The target is the DUF222 domain-containing protein from Actinomycetes, and the binder is a three-helix miniprotein.

Target sequence: MDVETVRAVADTVAELHDGLDTGEGISGPAARRVIKAAARATVFEGTTINAATARKLIASEDLMIYDNPQAFVLCHYKRAQALCHRDDVKDTPSLDHCVPGCGNIVRTDRHAAGLRNRADVLDKRAAHAPQPVGDRLRARAGKLRDLADAHDRTRIVSNQKVL

Starting binder sequence: SRMRRFMRRVRREKRRAERELNRAQRRGASAEEIEELFQDLDFLEMLEEAEDMSEEELRAMGRWMDRTIENPERRRFFRRLVRRLIYIKRNQ

Modelled complex:
């Protein structure tokens, strides 16, 4: 794993930890194990992350968390659960091959907001498109909102009871 | 088949756009650049789902893309894809 990937993972872990501390909800098959991993990590406590600290995070394997902003998910990468590789199991995810149903998926409240923002843009665009294009744009907006709604229904928070 | 090969190309271009979008997000690219990349993904997804569209509907989609895309290289790229799809459907 190169230095830039290590830094990106460390930044993602730090942002997630800060979000969980301030009540950000997460959903998805990996959500519970990510909360447990974040609870063990002491590196989140306000320290600027340098290369040495980032290497410690990644050496634990529990903190292999990748942001996939185009897909509106995080990947808590576990080799055994990965669905993004065709041939050989690899040490890192193929973020351009992320598929629904993968056991490594986590979605955050920020991601759900992003899905809704994209859906709004698609609906606005559909209003000015010819019918066959507009219908497809509206259908895609609906799918994005369905994902955000599913997130809202299933989200959990760190160290808080869901009421 | 020609349609399967075309769809494989569309999927490959979609993955490229996804990688570019992630890179752009990481470097803090402008909202305009981010929106263009999302627009490319939207167009590629429409093409991936367009096998059932009639030739007339494909031409309408192509004209709309030509009106919507400002960058000449991006416009030419999508125009060629739509033209290729129309050609394949004519020869089925």
């Amino acid at each position: 794993m190169d230095v830039e990937t290590v830094r990106a993972v460390a930044d993602t872990v730090a942002e997630l930890h800060d979000g969980l501390d301030t009540g950000e909800g997460i959903s998805g098959p990996a959500a519970r194990r990510v909360i447990k991993a974040a609870a063990r990590a002491t590196v989140f406590e306000g320290t600027t992350i340098n290369a040495a600290t980032a290497r410690k995070l990644i050496a634990s394997e529990d903190l292999m968390i990748y942001d996939n902003p185009q897909a509106f998910v995080l990947c808590h990468y576990k080799r055994a659960q990965a669905l993004c590789h065709r041939d050989d199991v690899k040490d890192t995810p193929s973020l351009d091959h992320c598929v629904p149903g993968c056991g490594n998926i986590v979605r955050t409240d920020r991601h759900a907001a992003g899905l809704r923002n994209r859906a709004d843009v698609l609906d606005k665009r559909a209003a000015h498109a010819p019918q066959p294009v507009g219908d497809r744009l509206r259908a895609r907006a609906g799918k994005l909102r369905d994902l955000a709604d599913a997130h809202d229904r299933t989200r959990i928070v760190s160290n808080q009871k869901v009421l | 088949s020609r349609m399967r090969r075309f769809m494989r190309r569309v999927r490959r271009e979609k993955r490229r756009a996804e990688r570019e979008l992630n890179r752009a997000q990481r470097r803090g690219a402008s909202a305009e650049e981010i929106e263009e990349l999302f627009q490319d993904l939207d167009f590629l997804e429409m093409l991936e789902e367009a096998e059932d569209m009639s030739e007339e509907e494909l031409r309408a989609m192509g004209r709309w893309m030509d009106r919507t895309i400002e960058n000449p290289e991006r416009r030419r790229f999508f125009r060629r894809l739509v033209r290729r799809l129309i050609y394949i459907k004519r020869n089925q």

Every structure and every outcome described here is a model's computed view of the interface, not a laboratory measurement.

The first mutant was Q39->F/D42->L, with the starting design as its template, the term used throughout for the best design so far. The takeaway was a predicted large loss of binding, and the template was kept. Both positions lie on the binder's helix 2. D42 had formed salt bridges with target R118 and R125, whereas L42 rested against target L122, L137 and R140. F39 gained contact with target V121 and R125, where Q39 had made only slight contact with R125. Elsewhere, binder R19 lost its packing on target D96, N22 its hydrogen bond to N68, and F38 its contact with F72. Losing an acid beside basic residues probably contributed, although the paired substitutions cannot be separated.

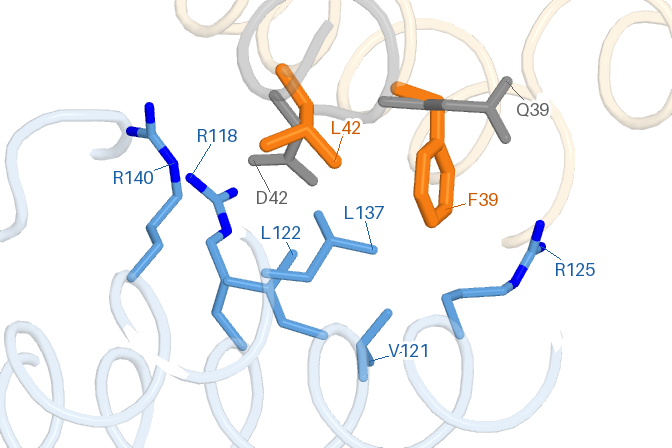
Q39->F/D42->L, with the old side chains in gray, the new ones in orange and target residues R118, V121, L122, R125, L137 and R140 in blue. Here and below, any dashes link polar atoms that lie close in one sampled model; the description keeps to bonds found in a majority of the models.

The next mutant carried E45->D, also on helix 2. With this substitution, binding was expected to stay level with the template, which remained in place. E45 had both packed against target R140 and paired with it in a salt bridge. The shorter D45 kept the salt bridge but lost the packing. The likely reason for the small effect is that the negative charge, which suits an arginine, was preserved.

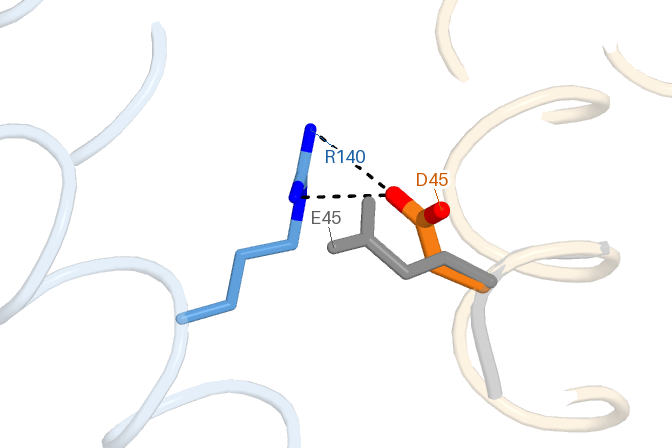
E45->D, shown beside target residue R140.

N22->E followed, on helix 1. The binder bearing it was predicted to underperform the template, which was retained. N22 had been a busy polar contact: its side chain hydrogen-bonded to target N68 and to the backbone of target Q70, and it packed on P69 and Q70. E22 made only slight contact with target Q70 and L95. Binder R15 also lost its hydrogen bond to target H97, and M46 its packing on V133. New contacts from binder F38 to target Q70 and from R67 to the backbone of H128 did not offset the change in the prediction. The larger, charged side chain apparently could not replace the neutral amide's hydrogen bonds.

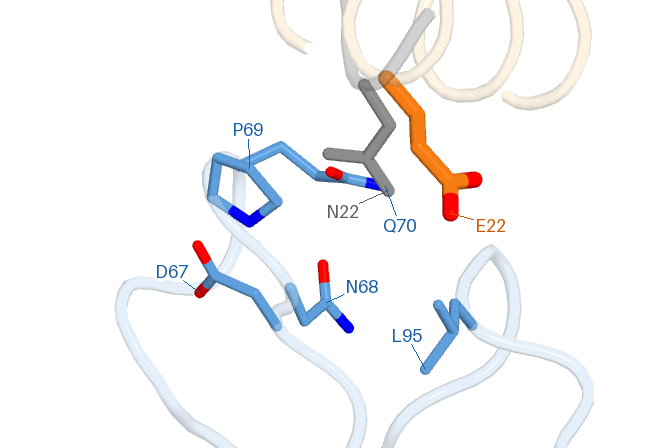
N22->E, shown with target residues D67, N68, P69, Q70 and L95.

In R15->K/E49->M, one substitution fell on helix 1 and the other on helix 2. The takeaway was a predicted loss of binding, so the template stood. R15 had packed on target D96 and H97 and hydrogen-bonded to H97; K15 retained only the packing on H97. At position 49 the contact was a hydrogen bond from the binder's own backbone to target R136, and it survived the change of side chain. Binder R26 gained contact with target A8, and M53 with P132. The poorer contacts of lysine offer a plausible reason, but the pair was tested only together.

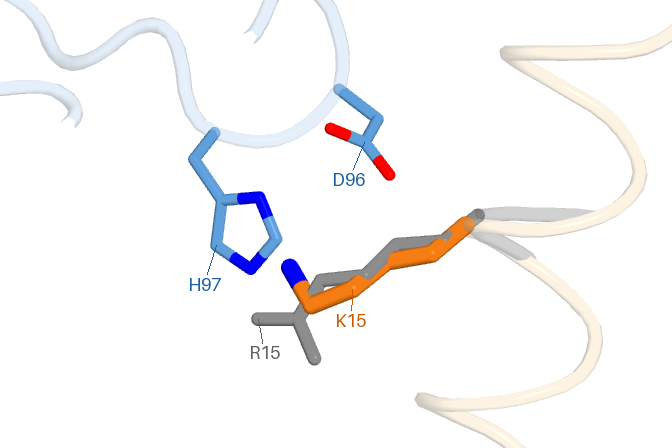
R15->K, shown with target residues D96 and H97.

E18->D shortened an acid on helix 1. Once it was introduced, binding was expected to fall far below the template, which was kept. E18 had packed on target Q70; D18 touched both Q70 and the acidic D96. Around it, binder R15 lost its hydrogen bond to target H97, and N22 lost those to N68 and the backbone of Q70. Binder R26 and M53 gained contacts with target A8 and P132, respectively. Placing one acid against another is probably unfavorable, and may have contributed to the decline.

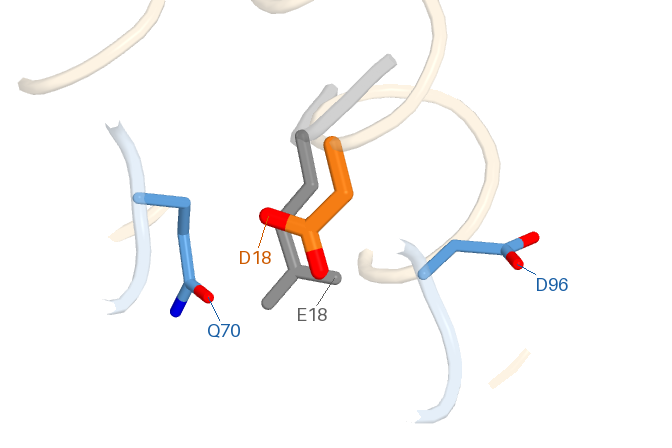
E18->D, shown with target residues Q70 and D96.

E35->H/M53->F combined a helix 2 substitution with one in the loop that follows. The binder bearing both was predicted to perform like the template, which was not replaced. E35 had formed salt bridges with target R118 and R125, while H35 made only faint contact with V121 and R125. M53 had packed on target R136; F53 kept that contact and added P132. The added nonpolar contact may have balanced the lost charge pairing, but the combined result cannot show whether it did.

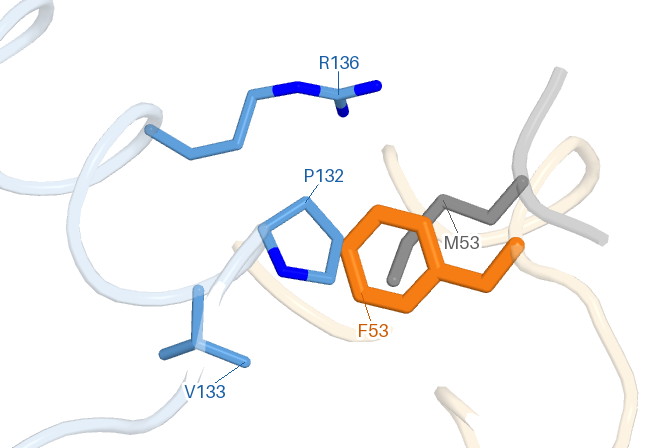
M53->F, shown with target residues P132, V133 and R136.

D42->Y returned to helix 2, this time as a single substitution. The takeaway was again a predicted loss of binding, and the template stayed. In place of D42's salt bridges with target R118 and R125, Y42 made a hydrogen bond to R118 and packed on R118 and L122. Tyrosine is polar enough to hydrogen-bond, but it carries no negative charge to answer the arginines. That difference probably explains at least part of the loss.

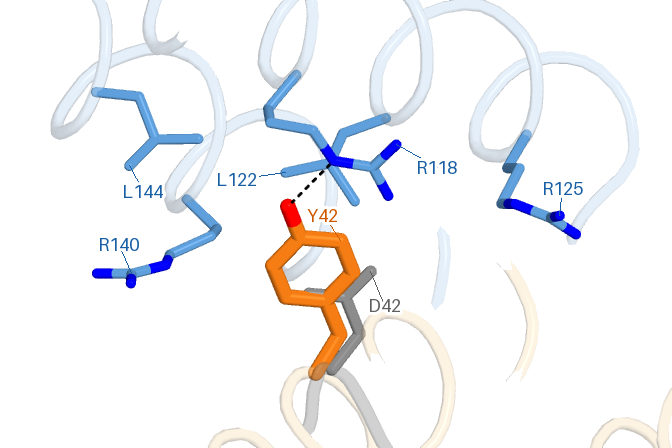
D42->Y, shown with target residues R118, L122, R125, R140 and L144.

E18->Y/D42->Q then altered helices 1 and 2 together. With both substitutions, binding was expected to decrease greatly relative to the template, which was retained. Y18 packed on target Q70 and D96, where E18 had touched only Q70. Q42 hydrogen-bonded to target R125 and packed on L122 and L137, but the salt bridges of D42 were gone. Binder N22 also lost its hydrogen bonds to target N68 and the backbone of Q70, along with its packing on Q70. Glutamine's lack of charge is one likely contributor, though the share due to each substitution is unknown.

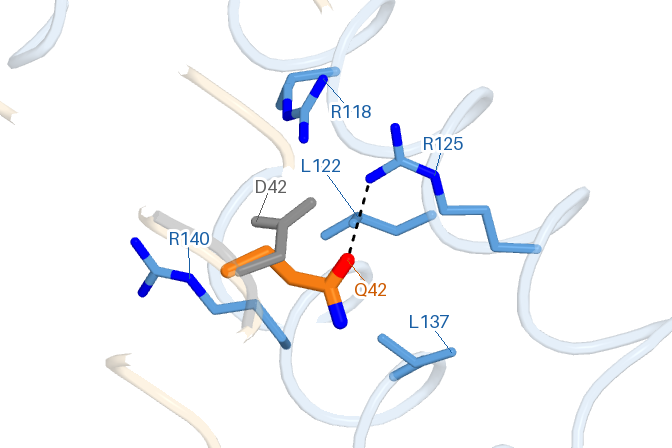
D42->Q, shown with target residues R118, L122, R125, L137 and R140.

L21->R replaced a nonpolar side chain on helix 1 with a long, charged one. The binder bearing it was predicted to underperform the template by a wide margin, and the template was kept. L21 had packed on target Q70, whereas the model could not place R21 with any confidence, so no new contact can be described. The probable cost was the loss of a compact nonpolar contact.

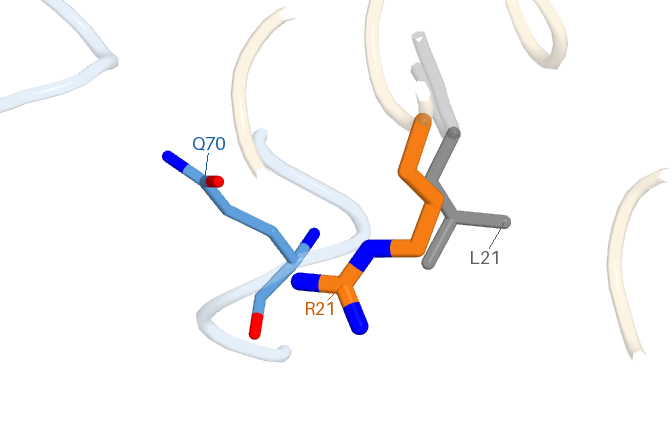
L21->R, shown beside target residue Q70.

W64->F exchanged one aromatic side chain for a smaller one on helix 3. Once it was made, binding was expected to increase relative to the template, and this mutant became the new template. W64 had packed on target R125, A129, P130, V133 and L137; F64 kept all of these contacts except L137. Binder D42 gained packing on target L122, and R67 a hydrogen bond to the backbone of H128. A smaller ring may suit this largely nonpolar patch better, but the contacts alone do not settle why.

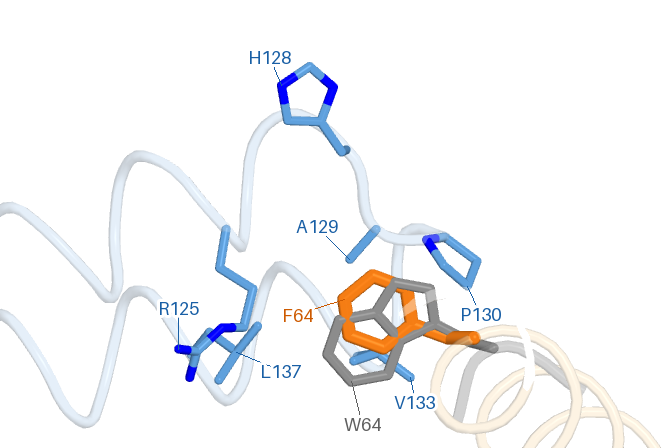
W64->F, shown with target residues R125, H128, A129, P130, V133 and L137.

On the template now carrying F64, R15->I/N22->V made two helix 1 positions nonpolar. The takeaway was a predicted large loss of binding, and the F64 template remained. I15 packed on target D96 and H97 but could not reproduce R15's hydrogen bond to H97. V22 kept only the contact with target P69, giving up N22's hydrogen bonds to N68 and the backbone of Q70. Binder L21, R26 and E49 gained contacts with target P69, A8 and R136, respectively. Losing polar side chains from a partly polar surface is a likely cause, with the two effects inseparable.

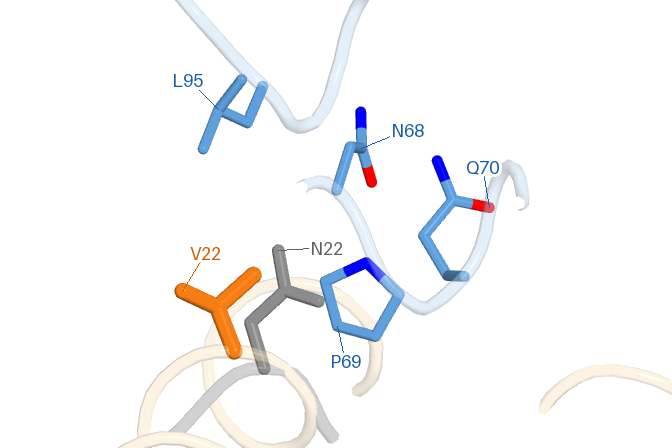
N22->V, shown with target residues N68, P69, Q70 and L95.

D42->E/M53->W lengthened the helix 2 acid and placed a large aromatic in the loop. The binder bearing the pair was predicted to perform like the template, which was left unchanged. E42 kept a salt bridge with target R125 but lost the one with R118, while packing on L122, R125 and L137. W53 exchanged M53's contact with target R136 for P132 and V133. Binder E49 lost its backbone hydrogen bond to R136 but gained a salt bridge with the same residue. Retaining an acid at position 42 may have helped to hold binding level.

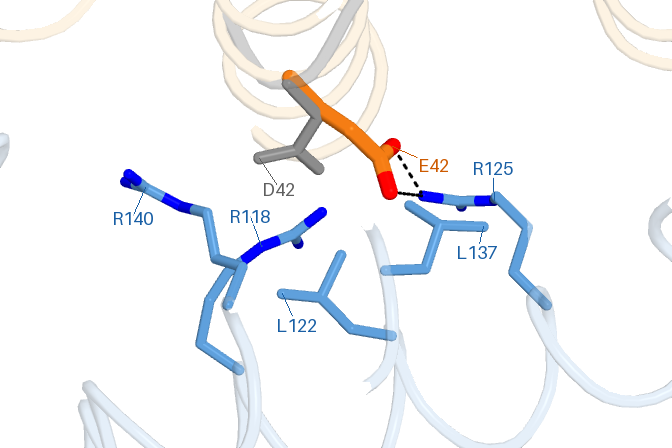
D42->E, shown with target residues R118, L122, R125, L137 and R140.

E35->V/F38->Y affected neighboring parts of helix 2. With these substitutions, binding was expected to drop far below the template, which was kept. V35 made no steady contact with the target, so E35's salt bridges with R118 and R125 disappeared. Y38 packed on target F72 and R118, just as F38 had. The lost charge pairing is the clearest change, but E35->H had also lost it without a predicted penalty in its own pairing, so it cannot be a complete explanation.

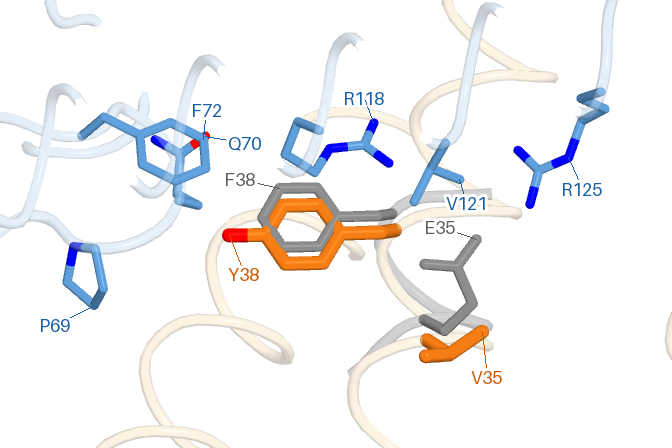
E35->V/F38->Y, shown with target residues P69, Q70, F72, R118, V121 and R125.

M53->W was next examined alone. The takeaway was that predicted binding held steady, and the template did not change. W53 kept M53's packing on target R136 and added P132 and V133. Binder Q39 gained contact with target R125, while D42 lost its packing on L122 and E49 its backbone hydrogen bond to R136. The loop appears to tolerate a large nonpolar side chain, with gains and losses perhaps offsetting one another.

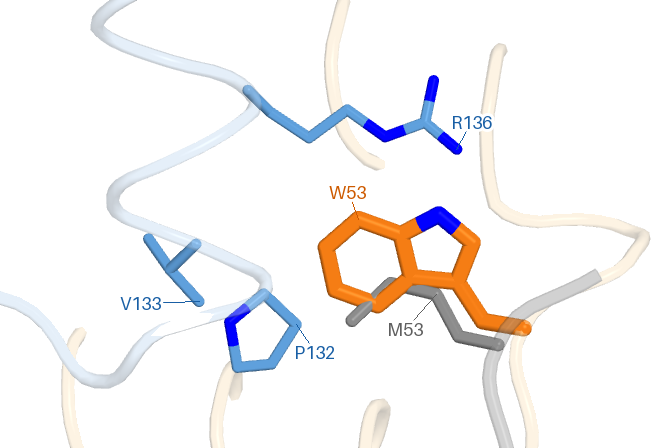
M53->W, shown with target residues P132, V133 and R136.

E18->A/F38->R paired a small side chain on helix 1 with a basic one on helix 2. Once both were present, binding was expected to increase relative to the template, and this mutant replaced it. A18 packed on target Q70 and D96. R38 kept F38's contacts with target F72 and R118, added packing on Q70, and hydrogen-bonded to the backbone of P69 and Q70. Binder R15 lost its hydrogen bond to H97. The new hydrogen bonds are a plausible source of the gain, as is the removal of an acid near D96, but neither substitution was isolated.

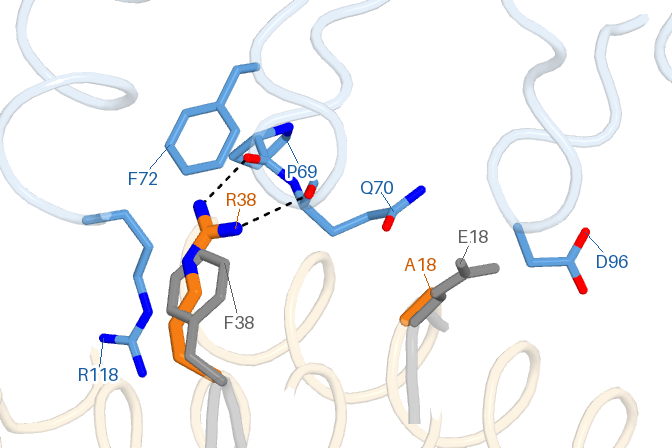
E18->A/F38->R, shown with target residues P69, Q70, F72, D96 and R118.

This last mutant was the best design overall. It combined E18->A, F38->R and W64->F, and its predicted binding was far better than that of the starting design.

Final binder sequence: SRMRRFMRRVRREKRRAARELNRAQRRGASAEEIEELRQDLDFLEMLEEAEDMSEEELRAMGRFMDRTIENPERRRFFRRLVRRLIYIKRNQ

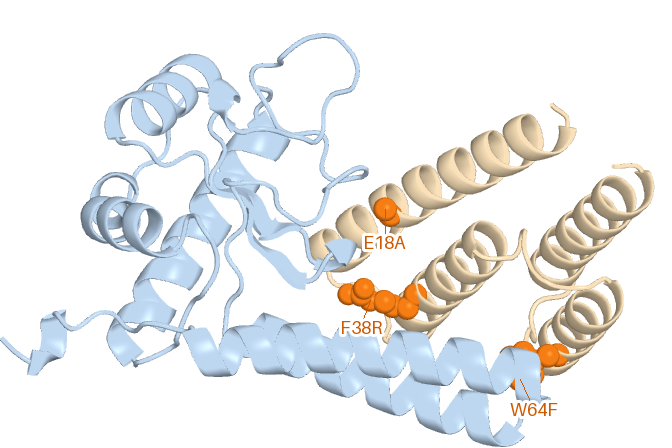
The whole final complex, with the target in pale blue, the binder in pale orange and the side chains that differ from the start as orange spheres.

What this target wants, as far as the predictions show, is a binder matched to distinct patches. Facing the target's arginines R118, R125 and R140, helix 2 is favored to present acids. Position 42 is the clearest case: aspartate was retained, glutamate was tolerated alongside M53->W, and every uncharged replacement accompanied a loss. At position 45 either acid served. Position 35 is less certain, since histidine was tolerated in one pair and valine appeared in a poor one.

On helix 1, the predictions favor asparagine at 22, where it hydrogen-bonds around target N68 and Q70, and leucine at 21, where arginine fared badly. Arginine at 15 is favored more tentatively, because its replacements were tested only in pairs and the final design did without its hydrogen bond to H97. Position 18 is best kept free of aspartate near target D96; alanine was acceptable there, at least beside R38. Arginine at 38 is promising for its reach to the backbone of P69 and Q70, with the same reservation.

Against target A129, P130 and V133, the predictions favor phenylalanine over tryptophan at position 64. Position 53 accepts methionine or a larger aromatic without clear benefit. The main things to avoid are removing the acid at 42, replacing N22 with a charged or nonpolar side chain, and assuming that more contacts mean better binding: several mutants gained contacts and were still predicted to bind worse.